# Minibinder swaps against a SpoU-type RNA methyltransferase domain

This site asks a binder to handle charge and exposed hydrophobic surface together. It is made mostly of loops and a few helical residues, with arginines and a lysine interspersed among phenylalanines, prolines, histidines and open backbone groups. The target is a tRNA/rRNA methyltransferase SpoU type domain-containing protein from the Bacteroidota/Chlorobiota group. All structures and binding outcomes here were computed, and none was measured.

Target sequence: MKQLDSRHIPRVAPEDLAQVQRHPVCLVVENVRSAFNVGSMLRSADALRLDHVYLTGFSPPGDHRGVNKAALGAQDAVPWSHTRDTIDVLGSLKQRGYTLAAVEITDSPTDARRLPRADFPLALVVGNEVSGVDPKSLELCDLALELPQFGMKHSLNVAVAMGVVGYDVVRRWLELEPQSTAR

Starting binder, a helical design of 69 residues: DDDEDNAAQNAFFEGLSDAEFDAYIGPIYASGDEEYTEKIHEFYDEIFDALDASDNDADRARAIVRALR

Structure prediction before any mutation:
């Protein structure tokens, strides 16, 4: 096995991004205070080819310099928007046919790797680093995606959890719709 | 570096009481939709300027931000 030099890793040129089909998975980032975490999640969203990142509440906007330090250009590659009220974003997504999936520990977790086709398009909802998804927002969510944790720590960093769960969800979509990678 | 910057931001917020955070955010949240994103952007600019001026010392950065009020 040989490690590739970053100069040899294929990437989509900026002018080609408008032609790229995005997976029917978006991300809602509610009240995440760390600009580093927001930037990291934009990088993950770009790598996963998500269709949009909704930054809500007091999350920093995607063009803030603190976000840019961690996003490393992803803020220009993946579509994002900033909205005061998370409930408005969640309501709009529901009307557009999105299943709302909180990334959170709950009493009724769902395994992302077993999601049915009917749960797509899907919105991942992540919340504040300490308090999680606001209870009012969680009430609007259709399901909760839980990542099994086997270590001594109680929870992963929100950006890490988003990356892991996001990858599981996108892999599931690709299993259900294998031709979507060709488009 | 990225780990130091993230730690400094976290330390800044951890040192704010809930009442102090609400005093900063409440007026912004009450603003209209058209102004909200710019005011949040300005809030983060203020924090990052204070962290830069204090060489990522969260206690000093909080003192700078408090002095602006």

Each trial was made on the baseline, the best design up to that point, and compared with it. Binder residues are given by position, while names such as R84 always mean target residues.

## Trial 1: N to L at position 6, F to E at 13, E to Q at 14

In helix 1, position 6 hydrogen-bonded to S34 and lay against F36, position 13 rested on R33, and position 14 had no steady partner. Predicted affinity decreased, and the baseline stayed. The new L met V130, the E bonded to S34 and the Q to the R33 backbone. Position 5 lost its salt bridge to K69, suggesting that the helix had shifted.

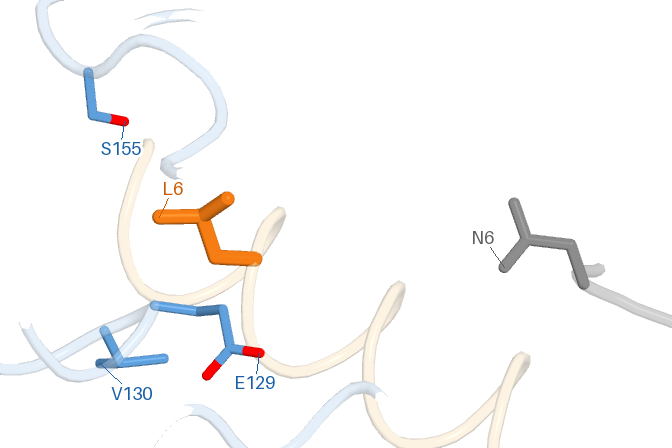
N to L at position 6 near target E129, V130 and S155, with the old binder laid onto the new pose (old side chain gray, new orange, target blue). Each close-up shows one of several predicted models, with close polar atoms joined by dashes; the text follows the consensus of the predictions, so the two can differ.

## Trial 2: Y to F at positions 29 and 36

Position 29, in helix 2, hydrogen-bonded to R84 and D85. Position 36, in helix 3, bonded to the G57 backbone and packed against G57, H82 and R84. The variant was a stronger predicted binder and became the baseline. The hydrogen bonds disappeared, but ring 36 kept its packing and ring 29 settled against G57, F58 and R84. This patch probably rewards nonpolar contact more than hydroxyl bonds.

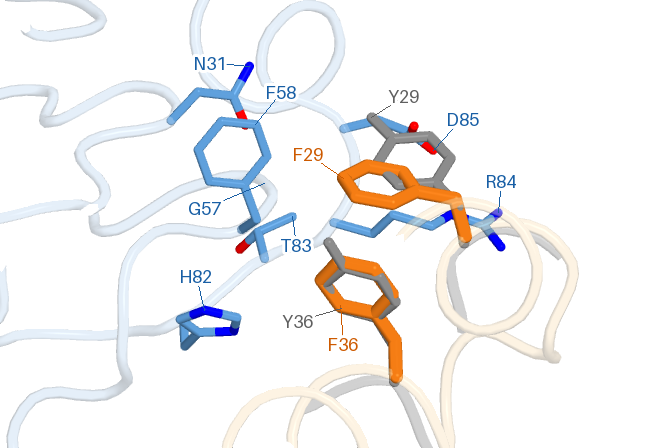
Y to F at positions 29 and 36, with target G57, F58, H82, R84 and D85.

## Trial 3: F to G at position 29, F to M at 48

Ring 29 covered G57, F58 and R84, while ring 48, in helix 3, sat against A35, H64 and G66. The change hurt predicted binding badly and was dropped. The G kept only a backbone bond to R84, and the M merely grazed its neighbors. Losing two packed rings likely explains the result.

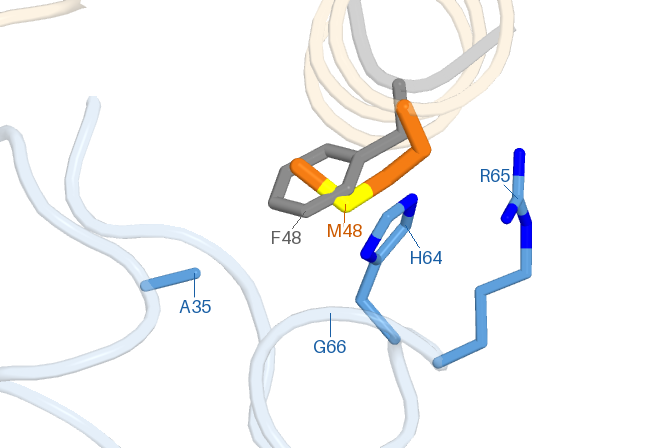
F to M at position 48, with target A35, H64, R65 and G66.

## Trial 4: D to E at position 5, Q to E at 9

Position 5 formed a salt bridge with K69, and position 9 touched A35 and bonded to its backbone. The computed effect was favorable, and both swaps were carried forward. The longer acid at 5 kept its bridge and also packed along K69. The E at 9 bonded to S34 and the backbone of A35 and F36, plausibly because a carboxylate suits the free NH groups at the start of a target helix.

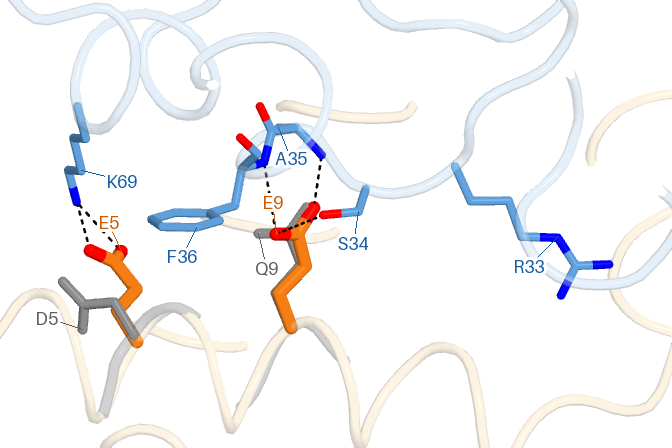
D to E at position 5 and Q to E at 9, with target S34, A35, F36 and K69.

## Trial 5: N to R at position 6, A to R at 23

Position 6 leaned on target F36, and position 23, in helix 2, had no steady contact. The modelled grip loosened sharply, so neither swap was kept. The R at 6 still touched F36 and the R at 23 found no partner, leaving the loss unexplained.

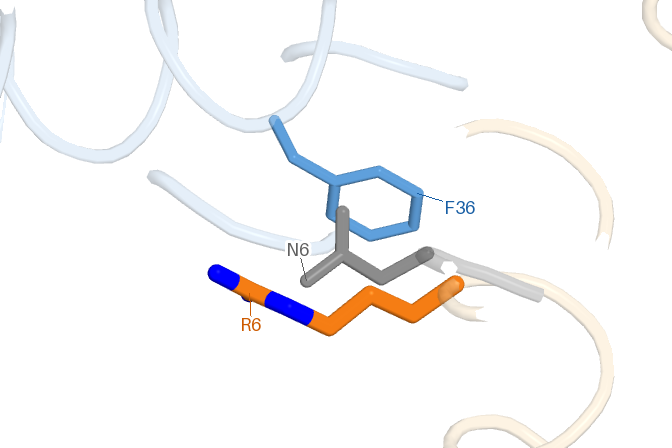
N to R at position 6, beside target F36.

## Trial 6: D to P at position 2, F to Y at 48

Position 2 only brushed K69, whereas ring 48 packed against A35, H64 and G66. Predicted affinity roughly matched the baseline, which was retained. The P skimmed F36, and the Y kept the old ring's partners, so there seemed to be room for a hydroxyl here.

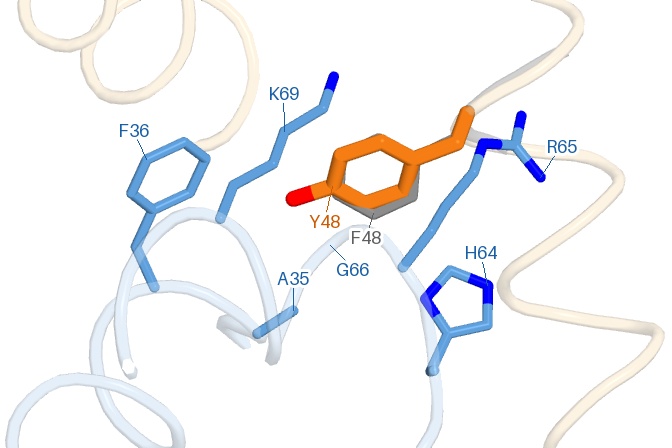
F to Y at position 48, with target A35, H64, G66 and K69.

## Trial 7: N to Q at position 6, E to Q at 9, F to Y at 36

Position 6 touched target F36, position 9 bonded to the S34–F36 stretch, and ring 36 lay on G57, H82 and R84. This variant was a much weaker predicted binder and was discarded. Position 6 kept its contact and the Y regained the G57 backbone bond, but the Q at 9 lost its hydrogen bonds. Two of these swaps reversed parts of earlier gains, and either may have been costly.

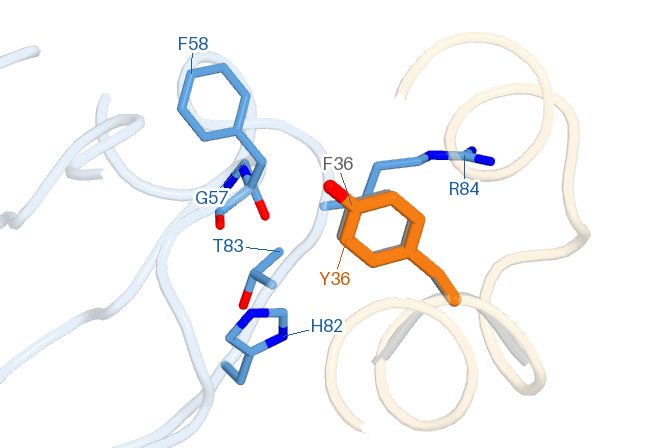
F to Y at position 36, with target G57, H82 and R84.

## Trial 8: D to N at position 33, F to V at 36

The acid at 33, in helix 3, paired with R84 but lay near the like-charged D85. Ring 36 spanned G57, H82 and R84. The change was computed to hurt binding severely and was rejected. The N hardly reached R84, and the V touched R84 alone. Relieving the repulsion apparently could not repay the lost bridge and packing.

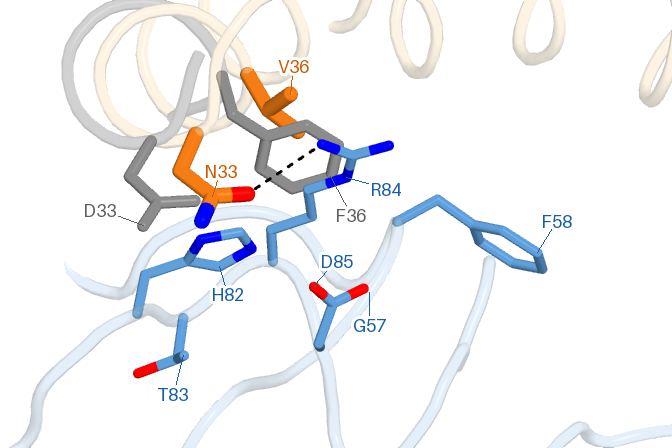
D to N at position 33 and F to V at 36, with target G57, H82, R84 and D85.

## Trial 9: E to K at position 5, D to L at 18, Y to D at 44

Position 5 formed a salt bridge with K69, as did position 18, in helix 2, with R33. The Y at 44, in helix 3, bonded to the R33 and F58 backbones and packed against R33, P60 and H64. The predicted effect was strongly unfavorable, and the baseline stood. No reliable bound arrangement emerged, perhaps because two bridges and a central ring went at once.

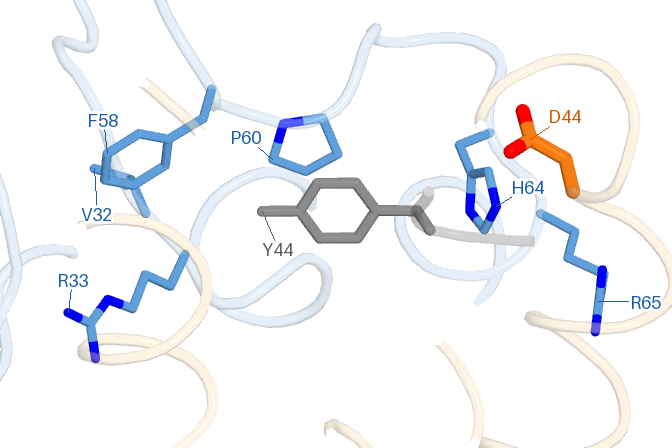
Y to D at position 44, laid onto the earlier design's pose, with target R33, F58, P60 and H64.

## Trial 10: F to D at position 29, T to S at 37

Ring 29 rested on G57, F58 and R84. Position 37, in helix 3, touched P61 and H82 and bonded to the latter. The modelled grip loosened, and the swaps were dropped. The D gained a bridge to R84 but left G57 and F58, while the S held H82 and lost P61. New polar bonds seemed a poor substitute for packing.

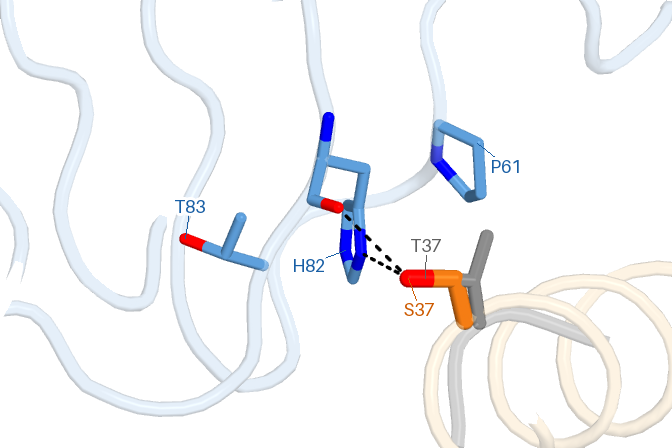
T to S at position 37, with target P61, H82 and T83.

## Trial 11: I to L at position 25, G to A at 32

Position 25, in helix 2, packed against F58, and the loop glycine at 32 grazed R84. Predicted affinity fell steeply, leaving the baseline in place. Both new residues kept similar contacts, which offered no explanation. The loop may need a backbone shape that glycine adopts most easily.

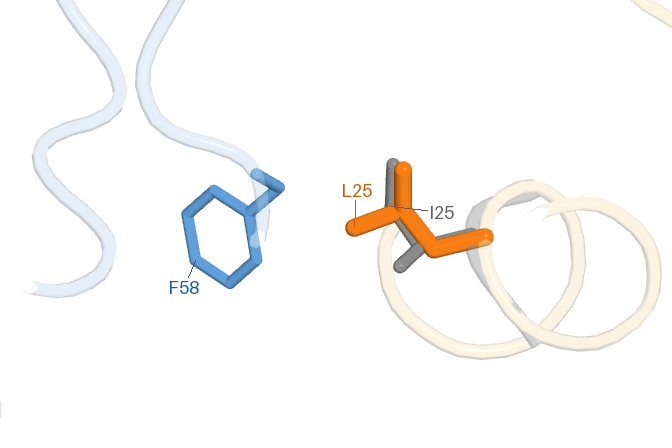
I to L at position 25, beside target F58.

## Trial 12: F to L at position 21, Y to N at 44

Ring 21, in helix 2, lay on R33 and F58, whose backbones the Y at 44 also bonded. The variant was predicted to bind far more weakly and was set aside. As in trial 9, which also replaced that Y, the binder could not be placed with confidence. This suggested an anchoring role for position 44, though it was never changed alone.

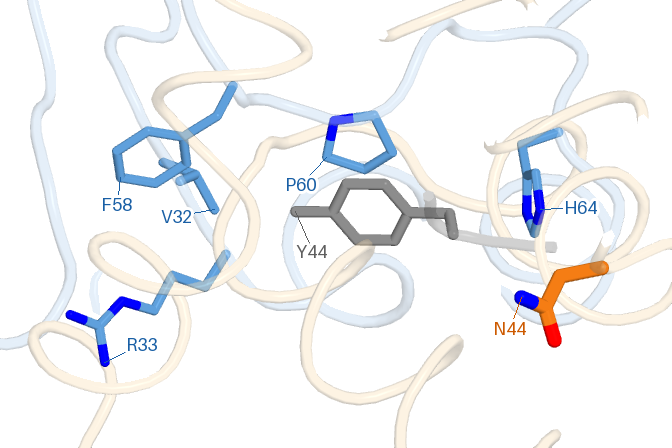
Y to N at position 44, laid onto the earlier design's pose, with target R33, F58, P60 and H64.

## Trial 13: F to H at position 21, F to I at 48

Ring 21 touched R33 and F58, and ring 48 touched A35, H64 and G66. The change hurt predicted binding and was not kept. The H retained only F58, the I met only R65, and position 52 lost its bridge to R65. Both spots probably prefer a broad, flat hydrophobic face.

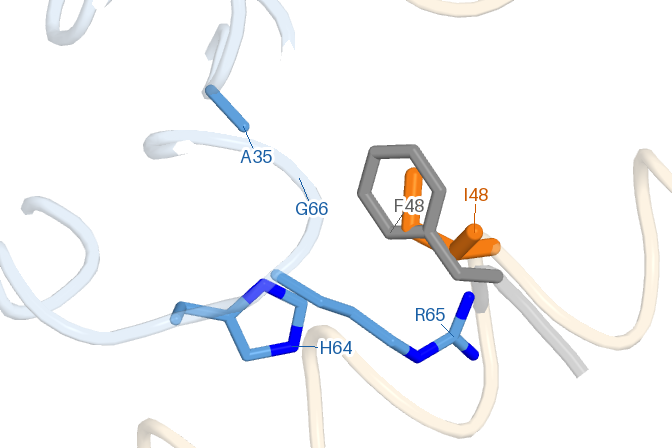
F to I at position 48, with target A35, H64, R65 and G66.

## Trial 14: I to S at position 25, S to R at 31

Position 25 lay against F58, and loop position 31 bonded to R84 through its backbone. The computed effect was unfavorable, so the baseline remained. The S still touched F58, as did binder rings 13, 43 and 44 now, but the R lost the backbone bond. Placing a positive charge near R84 may have contributed.

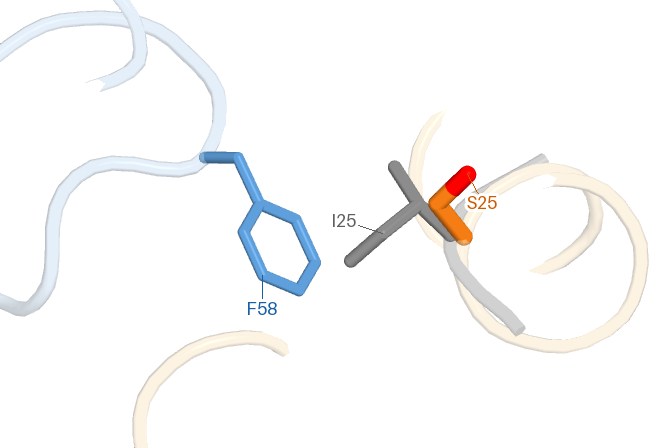
I to S at position 25, beside target F58.

## Trial 15: N to D at position 10, F to L at 21, D to M at 45

Position 10 brushed S34, and ring 21 covered R33 and F58. The acid at 45, in helix 3, bonded to H64 and paired with R65. The predicted grip loosened, and the variant was discarded. Position 10 changed little, the L had no steady contact, and the M packed against H64 and R65 without a salt bridge. The missing ring or the missing charge could be responsible.

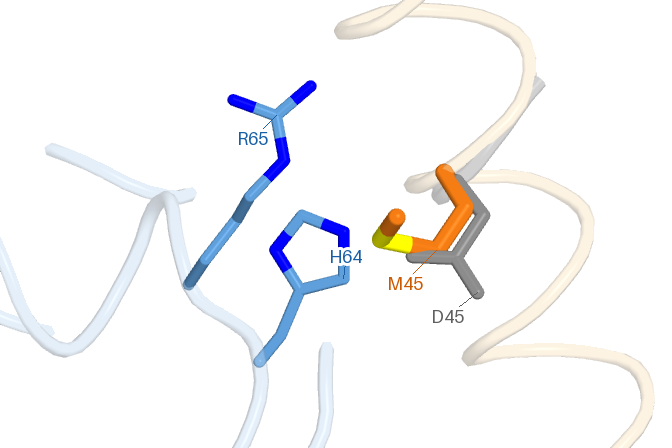
D to M at position 45, with target H64 and R65.

## Trial 16: N to R at position 6, D to E at 18, A to E at 63

Position 6 touched target F36, position 18 paired with R33, and position 63, in helix 4, had no steady contact. Predicted affinity increased, making this the baseline. Those contacts persisted, and position 9 added packing against F36. The cause was unclear, since the same R had accompanied a large loss in trial 5. Extra negative charge may suit this arginine-rich site.

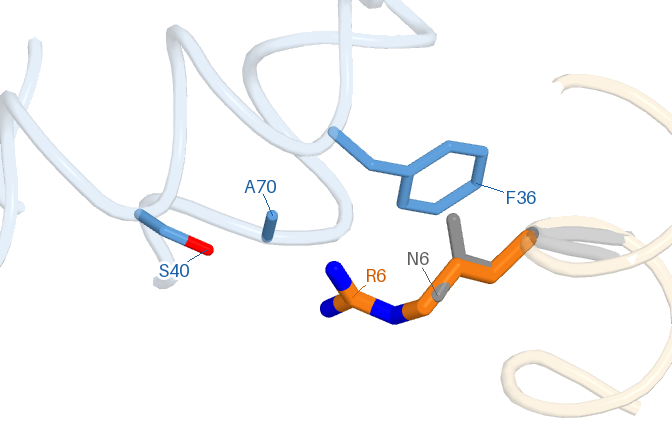
N to R at position 6, with target F36, S40 and A70.

## Trial 17: R to D at position 6, F to Y at 36, F to N at 48

Position 6 touched target F36, ring 36 lay on G57, H82 and R84, and ring 48 met A35, F36, H64 and G66. The variant was a far weaker predicted binder and was dropped. The D kept its contact, and the Y added bonds to the G57 and F58 backbones. The N made only glancing contact, and position 52 lost its bridge to R65. Lost packing at 48 likely contributed, and the extra hydroxyl bonds brought no rescue.

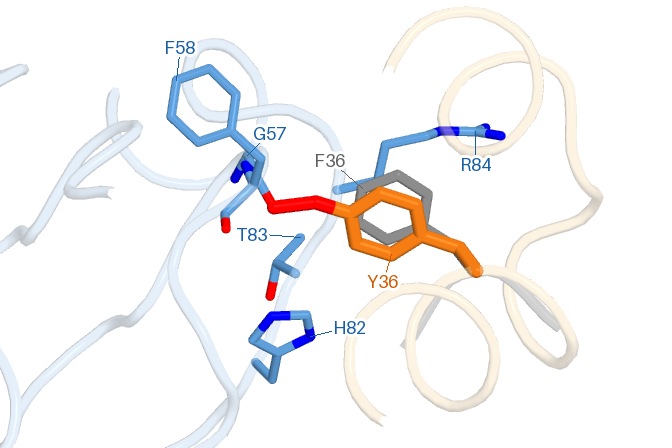
F to Y at position 36, with target G57, F58, H82 and R84.

## Resulting design

The best design came from trial 16 and combined the swaps of trials 2, 4 and 16. It was predicted to bind far better than the starting design, with a confidently modelled interface.

Final sequence: DDDEERAAENAFFEGLSEAEFDAYIGPIFASGDEEFTEKIHEFYDEIFDALDASDNDADRAREIVRALR

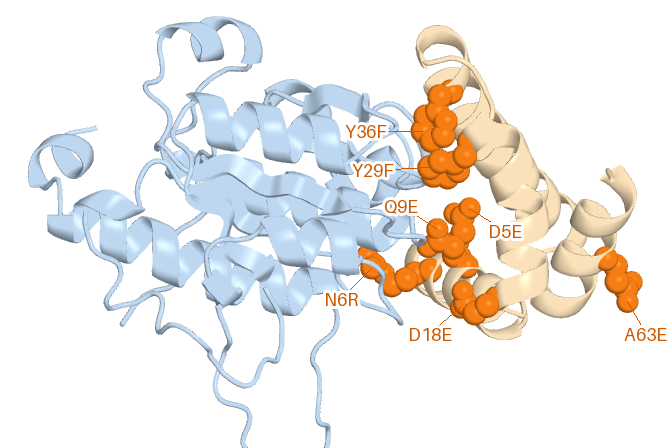
The final complex, with the target pale blue, the binder pale orange and side chains that differ from the start as orange spheres.

## What the target wants

Because swaps always came in groups, single-position preferences are inferences. The predictions favor an aromatic core, with F at 21 against R33 and F58, and F at 29 and 36 around G57 and R84. They also favor Y at 44, bonded to the R33 and F58 backbones, and F or Y at 48 against A35, H64 and G66.

Around that core they favor acids: E at 5 for K69, E at 9 for the S34–F36 stretch, an acid at 18 for R33, D at 33 for R84, and D at 45 for R65. The acids at 49 and 52 also paired with R65 but were never varied. Evidence for R at 6 was mixed.

The predictions argue against shrinking the rings, restoring the hydroxyl at 36, trading packing for polar bonds, or removing the paired acids. Even modest changes to I at 25 and the loop at 31 and 32 accompanied predicted losses, so those positions are best left alone.